How does a protein get a grip on a surface made mostly of loops, where oily rings sit beside amides and acids? Covering the rings sheds water favorably, but any polar group buried along the way needs a new partner. That is the problem posed by this site on the molybdopterin synthase sulfur carrier subunit from Gammaproteobacteria.

The target sequence is: MKANQIHIRFFASLREAVGCAELVQPLSEACQAADLLTMLANRKELAAVDFAERNLLVAINQQLAGWQDWVTPGDEVAFFPPVTGG

The binder is a nanobody that starts as: QVQLVESGGGLVQAGGSLRLSCAASESIYSDDYMGWFRQAPGPEREFVATIKWGNGRTYYRNSVKGRFTISRDNAKNTVYLQMNNMKPEDTAVYYCAAQREYSSSPYELYNYWGQGTQVTVSS

Folding the sequences together gives this model.
């Protein structure tokens, strides 16, 4: 049976704002990364997190992606702010 | 501005096959997607299938997996939808769609749409 969920990871200041490093998002059909972010922003437990005011990047299965890219049930998706570092 | 022209719609009996084509007026870039959505009376427009232009990766609505196949011809800037084992619930206006331009914001995505082609599956 195919998993009907997406594994979400949060990094850096976004992880701090969310209050956890990861969570599971139910997903039965493929959707775009932008739609996934909207689903997360609508969760009650994340109501205090203002995703729209943050400059976020997205990675799908450990590869940097665009917001138009598609995710499918079973994927791992990471959200994070742009980082500077050496 | 890209224009999308669908063809291949029509009437087919249940269990039959039909192939849709959609030609783009301009080159489609590697990060772009082309695909198909459909709208039946009553329900809202729903996703059917899409293909990432550069690597050919495909995504399907669950209800069409194994029956429909999306493919592309890079040289002709054309996407195809092969629809097999068609069912009355596949009856809809089918729209070609292009998702163009990489966006750095989830709130600035762009979409282009064709005029639609009617597909009717009789029982």
């Amino acid at each position: 049976m195919k998993a009907n969920q997406i594994h979400i990871r949060f990094f850096a200041s976004l992880r701090e704002a969310v209050g956890c490093a990861e969570l599971v998002q139910p997903l039965s059909e493929a959707c775009q990364a932008a739609d996934l972010l909207t689903m997360l922003a609508n969760r009650k437990e994340l109501a205090a997190v203002d995703f729209a005011e943050r400059n976020l990047l997205v990675a799908i299965n450990q590869q940097l992606a665009g917001w138009q890219d598609w995710v499918t049930p079973g994927d791992e998706v990471a959200f994070f702010p742009p980082v500077t570092g050496g | 501005q890209v224009q999308l022209v669908e063809s291949g719609g029509g009437l087919v009996q249940a269990g039959g096959s039909l192939r849709l084509s959609c030609a783009a007026s301009e080159s489609i870039y590697s990060d772009d997607y082309m695909g198909w959505f459909r709208q039946a009376p009553g329900p809202e427009r729903e996703f059917v299938a899409t293909i990432k232009w550069g690597n050919g990766r495909t995504y399907y609505r669950n209800s069409v997996k194994g029956r429909f196949t999306i493919s592309r011809d890079n040289a002709k800037n054309t996407v195809y939808l092969q629809m097999n084992n068609m069912k009355p619930e596949d009856t809809a206006v089918y729209y070609c769609a292009a998702q163009r331009e990489y966006s750095s914001s989830p709130y600035e995505l762009y979409n282009y749409w064709g005029q639609g082609t009617q597909v009717t599956v009789s029982s």

Residues are numbered sequentially along each chain, not by an antibody scheme. All structures and binding outcomes here are computational estimates, and none has been measured. Each trial is compared with the reference, the best design so far. Mutations are always in the binder, and the residues they contact belong to the target.

What happens with Tyr33Ala and Ser103Arg? Tyr33, in CDR1, lies against Gln68, Asp69 and Trp70 and hydrogen bonds to Asp69, while Ser103 in CDR3 grazes Trp67 and Gln68. The pair is predicted to be strongly deleterious, with no reliable binding pose. Losing both ring and hydroxyl is a plausible cause, though the arginine may contribute.

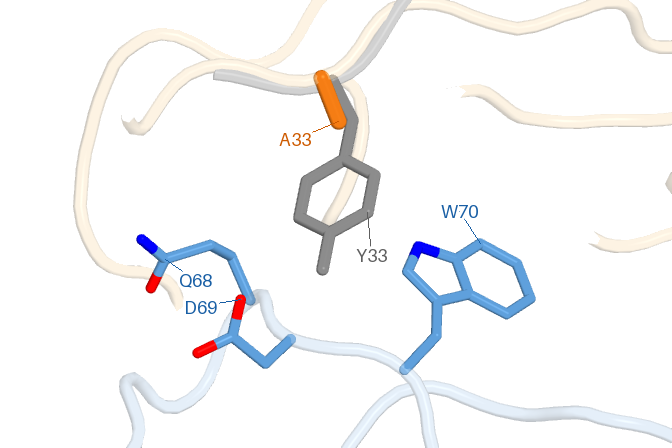
Tyr33Ala is overlaid on the earlier pose near Gln68, Asp69 and Trp70, with the old side chain gray, the new one orange and target residues blue. Only one of the repeated predictions is pictured each time, with dashes for its possible hydrogen bonds; the text goes by what most predictions agree on, which may be fewer bonds.

How do Gln99Glu and Ser104Val fare in CDR3? Gln99 hydrogen bonds to Gln32, and the backbone of Ser104 to Trp67. The predicted effect is neutral, and the reference stays. Glu99 keeps its bond, plausibly because a carboxylate can also pair with an amide, while Val104 only brushes Trp67.

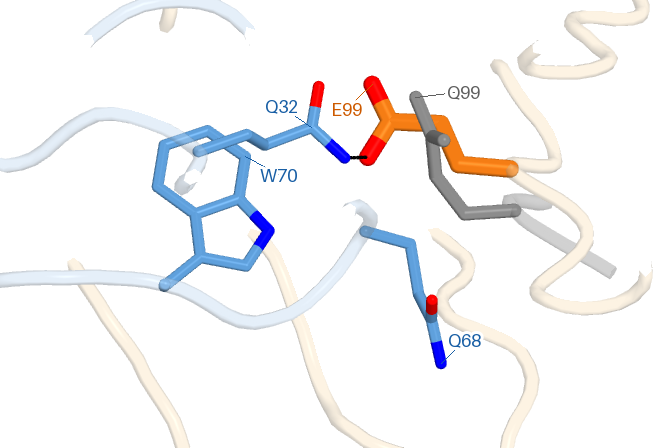
Gln99Glu is shown with the target's Gln32, Gln68 and Trp70.

What about Asp31Phe with Tyr33Asp, both in CDR1? Asp31 just reaches Gln68, and Tyr33 covers Gln68 through Trp70. This variant ranks far lower and cannot be placed with confidence. Asp33 would remove the ring and bring a negative charge near the target's Asp69, a likely source of repulsion.

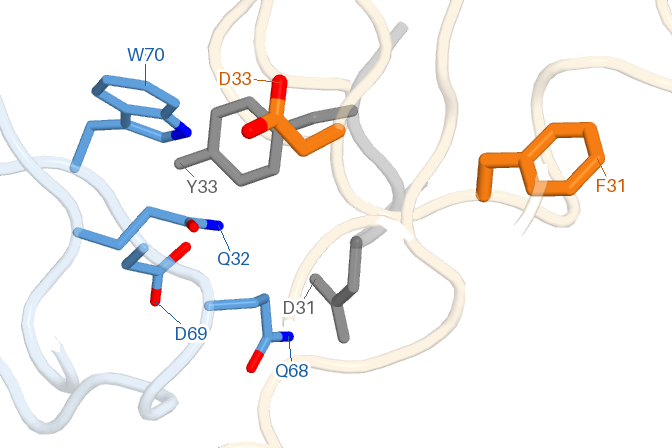
Tyr33Asp and Asp31Phe are overlaid on the earlier pose near Gln32, Gln68, Asp69 and Trp70.

What comes of Tyr33Phe, Ser103Gly and Tyr107Phe? Tyr33 offers its hydroxyl to Asp69, Ser103 skims Trp67 and Gln68, and Tyr107 in CDR3 rests on Ala52. The set is predicted to be harmful. Both rings keep their packing and the binder's Glu101 gains a bond to the Trp67 backbone, but the bond from position 33 to Asp69 disappears. That loss may matter, as may the added flexibility of glycine.

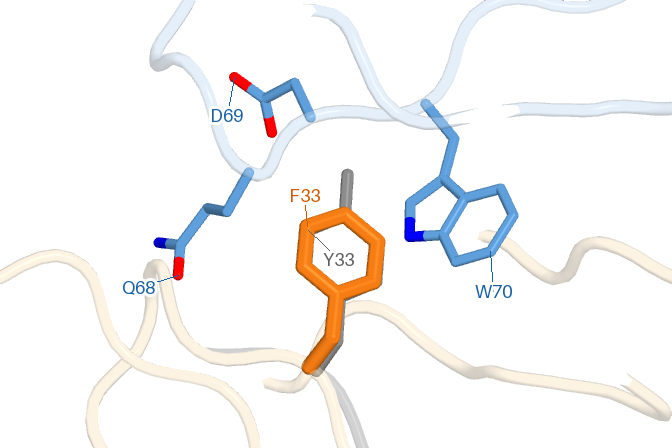
Tyr33Phe is shown beside Gln68, Asp69 and Trp70.

How does Tyr33Asp do alongside Gln99Tyr and Tyr102Leu? The old residues bond to Asp69, bond to Gln32, and lean on Ala65, Gly66 and Gln68, respectively. The design ranks much worse, and its pose is uncertain. An acid facing Asp69 is again suspect, but three interface residues change at once.

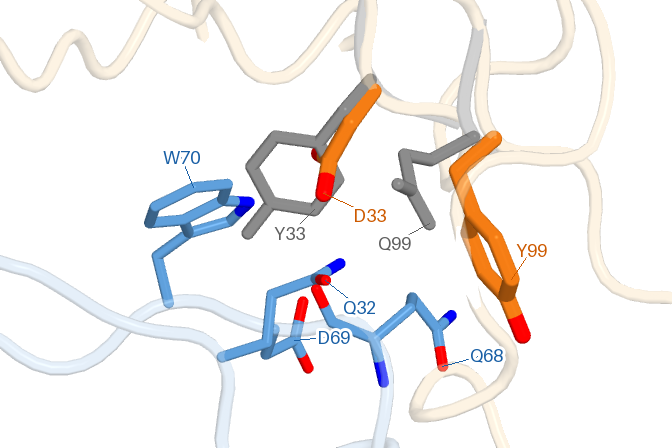
Tyr33Asp and Gln99Tyr are overlaid on the earlier pose near Gln32, Gln68, Asp69 and Trp70.

What do Lys52His and Ser105Leu do? Lys52, in CDR2, forms a salt bridge with Asp69, and Ser105 in CDR3 lightly touches Trp67. Together they are predicted to be very harmful, leaving no dependable pose. Histidine is shorter than lysine and mostly uncharged at neutral pH, so it probably cannot sustain the bridge.

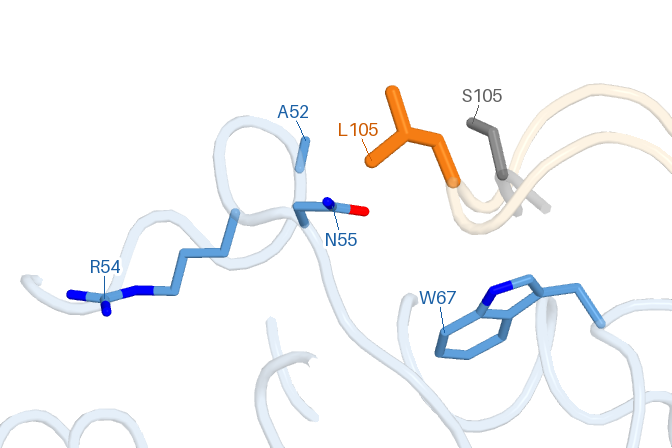
Ser105Leu is shown with Ala52, Arg54, Asn55 and Trp67 of the target.

What if Tyr33Phe comes with Glu101Phe and Pro106Thr? Tyr33 bonds to Asp69, while in CDR3 Glu101 grazes Gln68 and Pro106 nestles against Ala34, Leu37 and Trp67. The ranking falls sharply, and no convincing complex emerges. Phe33 still docked in its earlier trial, which suggests the CDR3 mutations add to the damage.

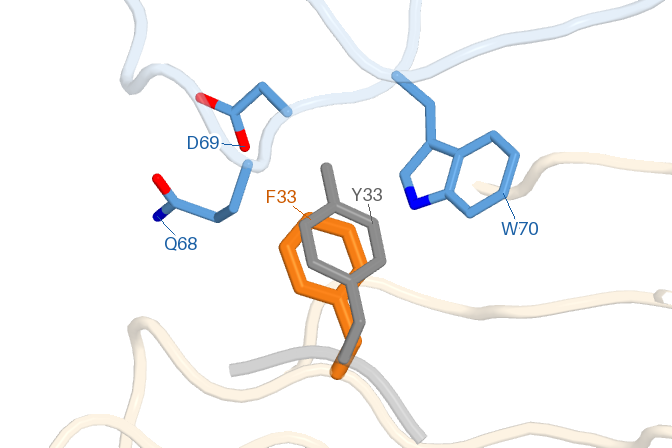
Tyr33Phe appears with Gln68, Asp69 and Trp70.

How does CDR3 respond to Tyr102Met and Pro106Phe? Tyr102 lies along Ala65, Gly66 and Gln68, and Pro106 meets Ala34, Leu37 and Trp67. The predicted effect is severely deleterious, with the binder's position unresolved. Both replacements are hydrophobic, but proline also restrains the backbone, and phenylalanine may unsettle the loop or be too bulky.

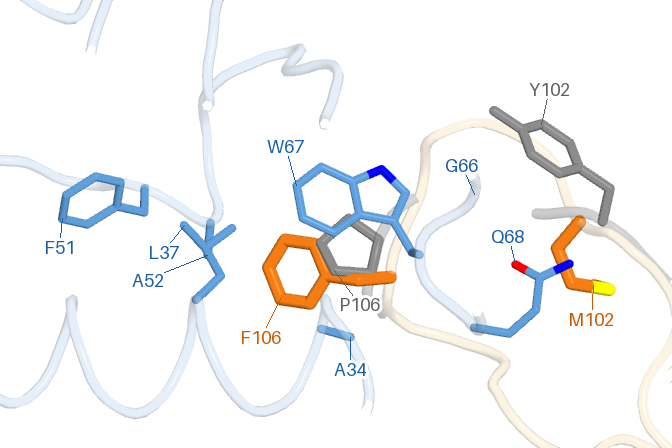
Pro106Phe and Tyr102Met are shown among target residues including Ala34, Leu37, Gly66, Trp67 and Gln68.

What follows from Thr50Tyr and Tyr102Arg? Thr50, in CDR2, sits against Trp70, and Tyr102 against Ala65, Gly66 and Gln68. This pair ranks far below the reference and yields no trustworthy pose. A tyrosine may crowd Trp70 where the compact threonine fits, though the arginine's part is unknown.

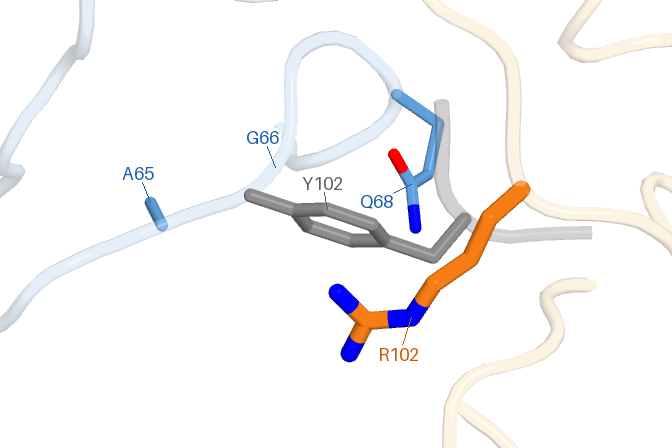
Tyr102Arg is overlaid on the earlier pose near Ala65, Gly66 and Gln68.

Where do Asp31Asn and Tyr102Asp lead? Asp31 has only a glancing contact with Gln68, whereas Tyr102 spans Ala65, Gly66 and Gln68. The pair is predicted to be beneficial, and both mutations enter the reference. Asp102 merely brushes Gln68, but Asn31 makes a backbone hydrogen bond with that residue. The binder's Phe37 and Gln99 now press on Trp70, with Gln99 also bonding to it. The binder may be settling closer around Trp70, and the ring at 102 appears dispensable here.

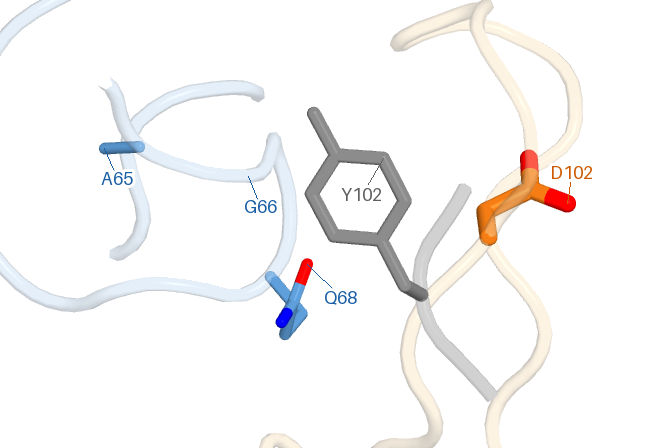
Tyr102Asp is shown with Ala65, Gly66 and Gln68.

What is the effect of Lys52Arg, Glu108Arg and Leu109Ala? Lys52 pairs with Asp69, while in CDR3 Glu108 has no stable contact and Leu109 rests on Trp67 and Gln68. The variant ranks lower. Arg52 keeps the salt bridge, but Arg108 and Ala109 touch the target only lightly. Although the binder's Tyr107 gains contacts, Phe37 leaves Trp70 and Pro106 leaves Ala34 and Leu37, so lost packing may be the cost.

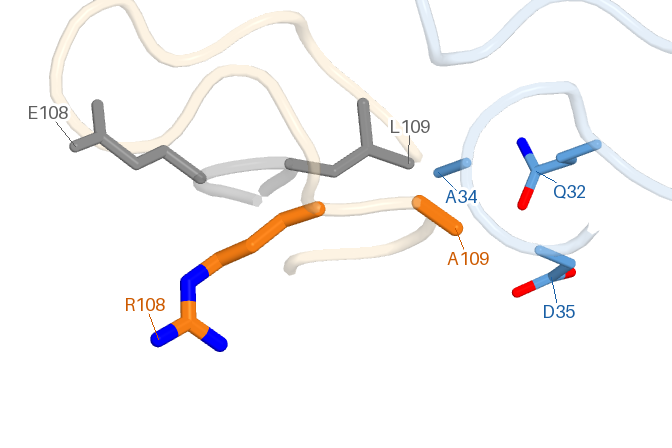
Leu109Ala and Glu108Arg are shown near Gln32, Ala34 and Asp35, with the old binder overlaid on the new pose.

And Lys52Arg with Leu109Ala, leaving Glu108 alone? Again the starting contacts are the Asp69 bridge and the packing against Trp67 and Gln68. This version is predicted to be much more harmful. The pose shifts, Arg52 scarcely reaches Asp69, and Ala109 loses steady contact. Since the two trials differ only at 108, arginine there seems to cushion the other mutations.

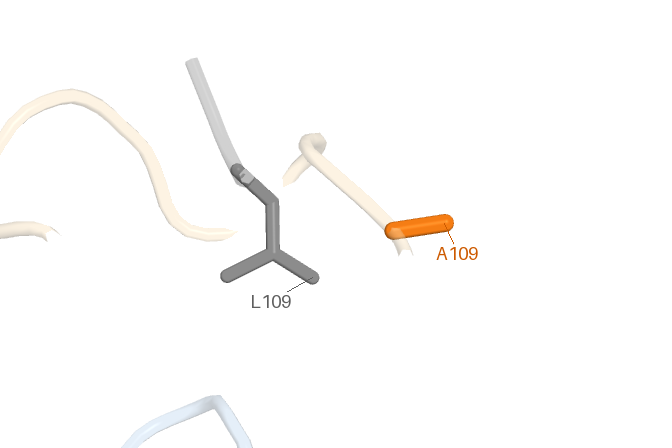
Leu109Ala is shown with the old binder overlaid on the new pose and no target residue close enough to draw.

How do Tyr33Lys, Arg100Ile and Ser104Glu compare? Tyr33 holds Gln68 through Trp70, while in CDR3 Arg100 skims Gln68 and Ser104 skims Asn55 and Trp67. The trio ranks far worse, without a credible pose. Lysine could in principle pair with Asp69, but it lacks the flat face that probably suits this patch.

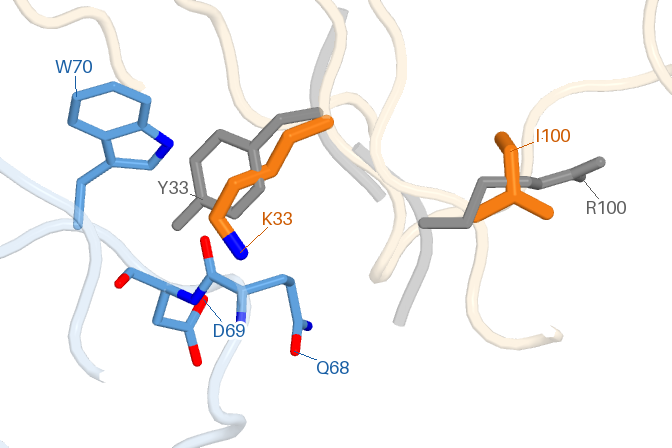
Tyr33Lys and Arg100Ile are overlaid on the earlier pose near Gln68, Asp69 and Trp70.

What do Ser105Asn, Glu108Arg and Tyr110Val bring to CDR3? Ser105 grazes Trp67, and the other two make no lasting target contact. The set is predicted to be helpful, and all three are carried forward. None of the new residues steadily touches the target. Instead, the binder's Glu101 and Tyr107 meet Trp67, and Tyr107 bonds to the Leu56 backbone, while Phe37 and Gln99 release Trp70. The benefit may come from reshaping the loop, but the contacts alone do not explain it.

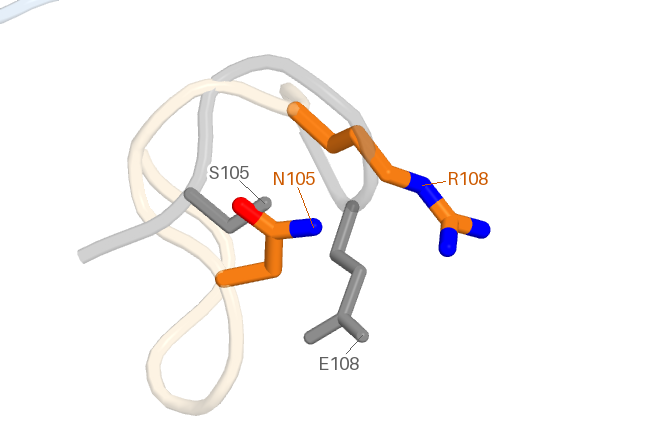
Ser105Asn and Glu108Arg are shown with the old binder overlaid on the new pose and no target residue within drawing range.

What about Asn31Arg, Thr50Asp and Leu109Ile? Asn31 has its backbone bond with Gln68, Thr50 adjoins Trp70, and Leu109 now contacts Gln32, Ala34, Trp67 and Gln68. The prediction is strongly deleterious, and no pose is well supported. Burying an acid against Trp70 would be costly, although any of the three could be responsible.

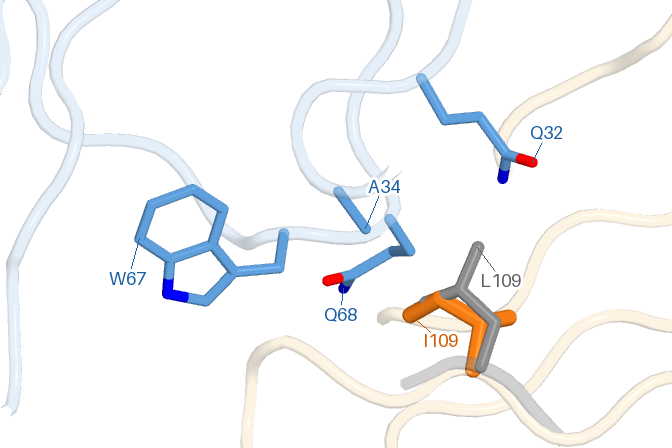
Leu109Ile is overlaid on the earlier pose near Gln32, Ala34, Trp67 and Gln68.

How do Tyr33His, Tyr59Phe and Pro106Met play out? Tyr33 bonds to Asp69, Tyr59 in CDR2 lies on Trp70 and Thr72, and Pro106 now only brushes Trp67. The design ranks much lower. Both rings keep their packing and Met106 settles on Trp67, but His33 makes no bond to Asp69, and the binder's Asn62 loses its bonds to Glu29. Preserved packing seemingly cannot cover for those polar losses.

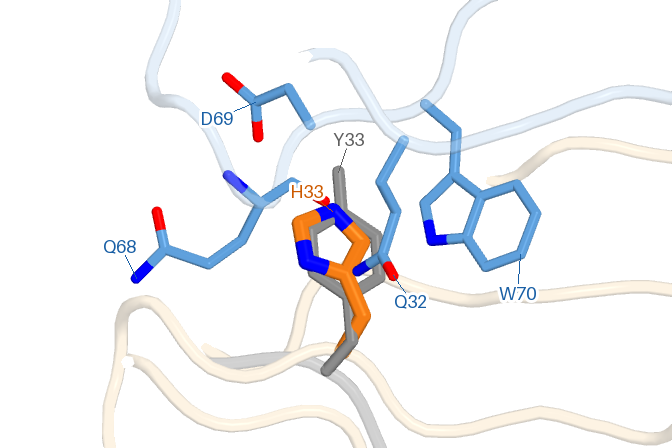
Tyr33His is shown with Gln32, Gln68, Asp69 and Trp70.

What happens when Ser103Pro accompanies Leu109Ala? Ser103 is now clear of the target, while Leu109 touches Gln32, Ala34, Trp67 and Gln68. The pair is predicted to be beneficial and joins the reference. Pro103 makes no steady contact, and Ala109 retains Trp67 and Gln68. The binder's Phe37 and Gln99 regain Trp70, and Tyr107 trades Leu37 and Ala52 for Asn55. Proline may stiffen the loop in a useful shape. Ala109 featured in two lower-ranked variants, both with Arg52, so its value seems to depend on context.

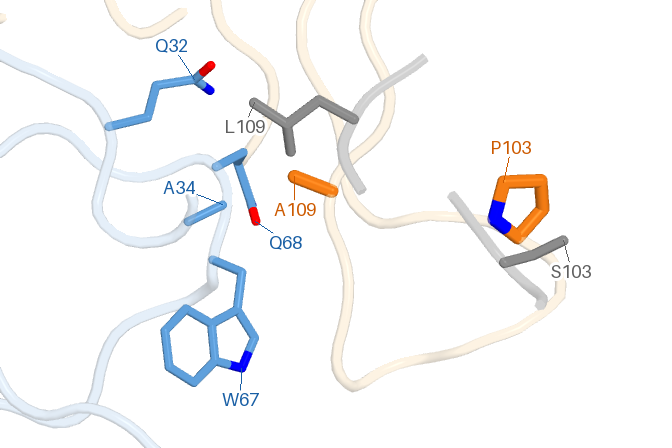
Leu109Ala and Ser103Pro are shown near Gln32, Ala34, Trp67 and Gln68.

That design is the best overall, ranking far above the start with a confidently predicted interface. It carries Asp31Asn, Tyr102Asp, Ser103Pro, Ser105Asn, Glu108Arg, Leu109Ala and Tyr110Val.

Its sequence is: QVQLVESGGGLVQAGGSLRLSCAASESIYSNDYMGWFRQAPGPEREFVATIKWGNGRTYYRNSVKGRFTISRDNAKNTVYLQMNNMKPEDTAVYYCAAQREDPSNPYRAVNYWGQGTQVTVSS

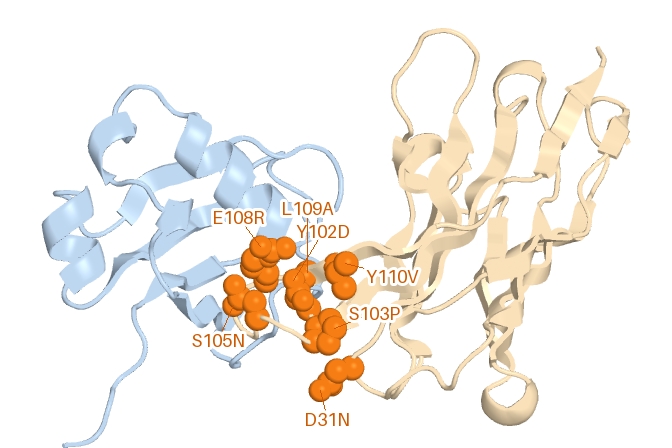
The final complex shows the target in pale blue, the binder in pale orange and the mutated side chains as orange spheres.

The predictions favor a binder built around the target's Gln68, Asp69 and Trp70. Asp69 is best served by the binder's Lys52 salt bridge and by Tyr33, which supplies both a ring and a hydroxyl. Trp70 is enclosed by aromatic Phe37, Phe47 and Tyr59, compact Thr50, and Gln99, which also bonds to Gln32. Around this core, the binder's Asn31 makes a backbone bond with Gln68, Asn62 bonds to Ser28 and Glu29, small Ala109 meets Trp67 and Gln68, and the Tyr107 ring lies on Asn55, Leu56, Leu57 and Pro82.

The predictions discourage replacing the binder's Tyr33, Lys52 or Pro106, or putting bulk or charge at position 50, although those mutations were always tried in combination. They favor keeping that core and adjusting its surroundings, especially CDR3, where even residues that miss the target may help position those that touch it.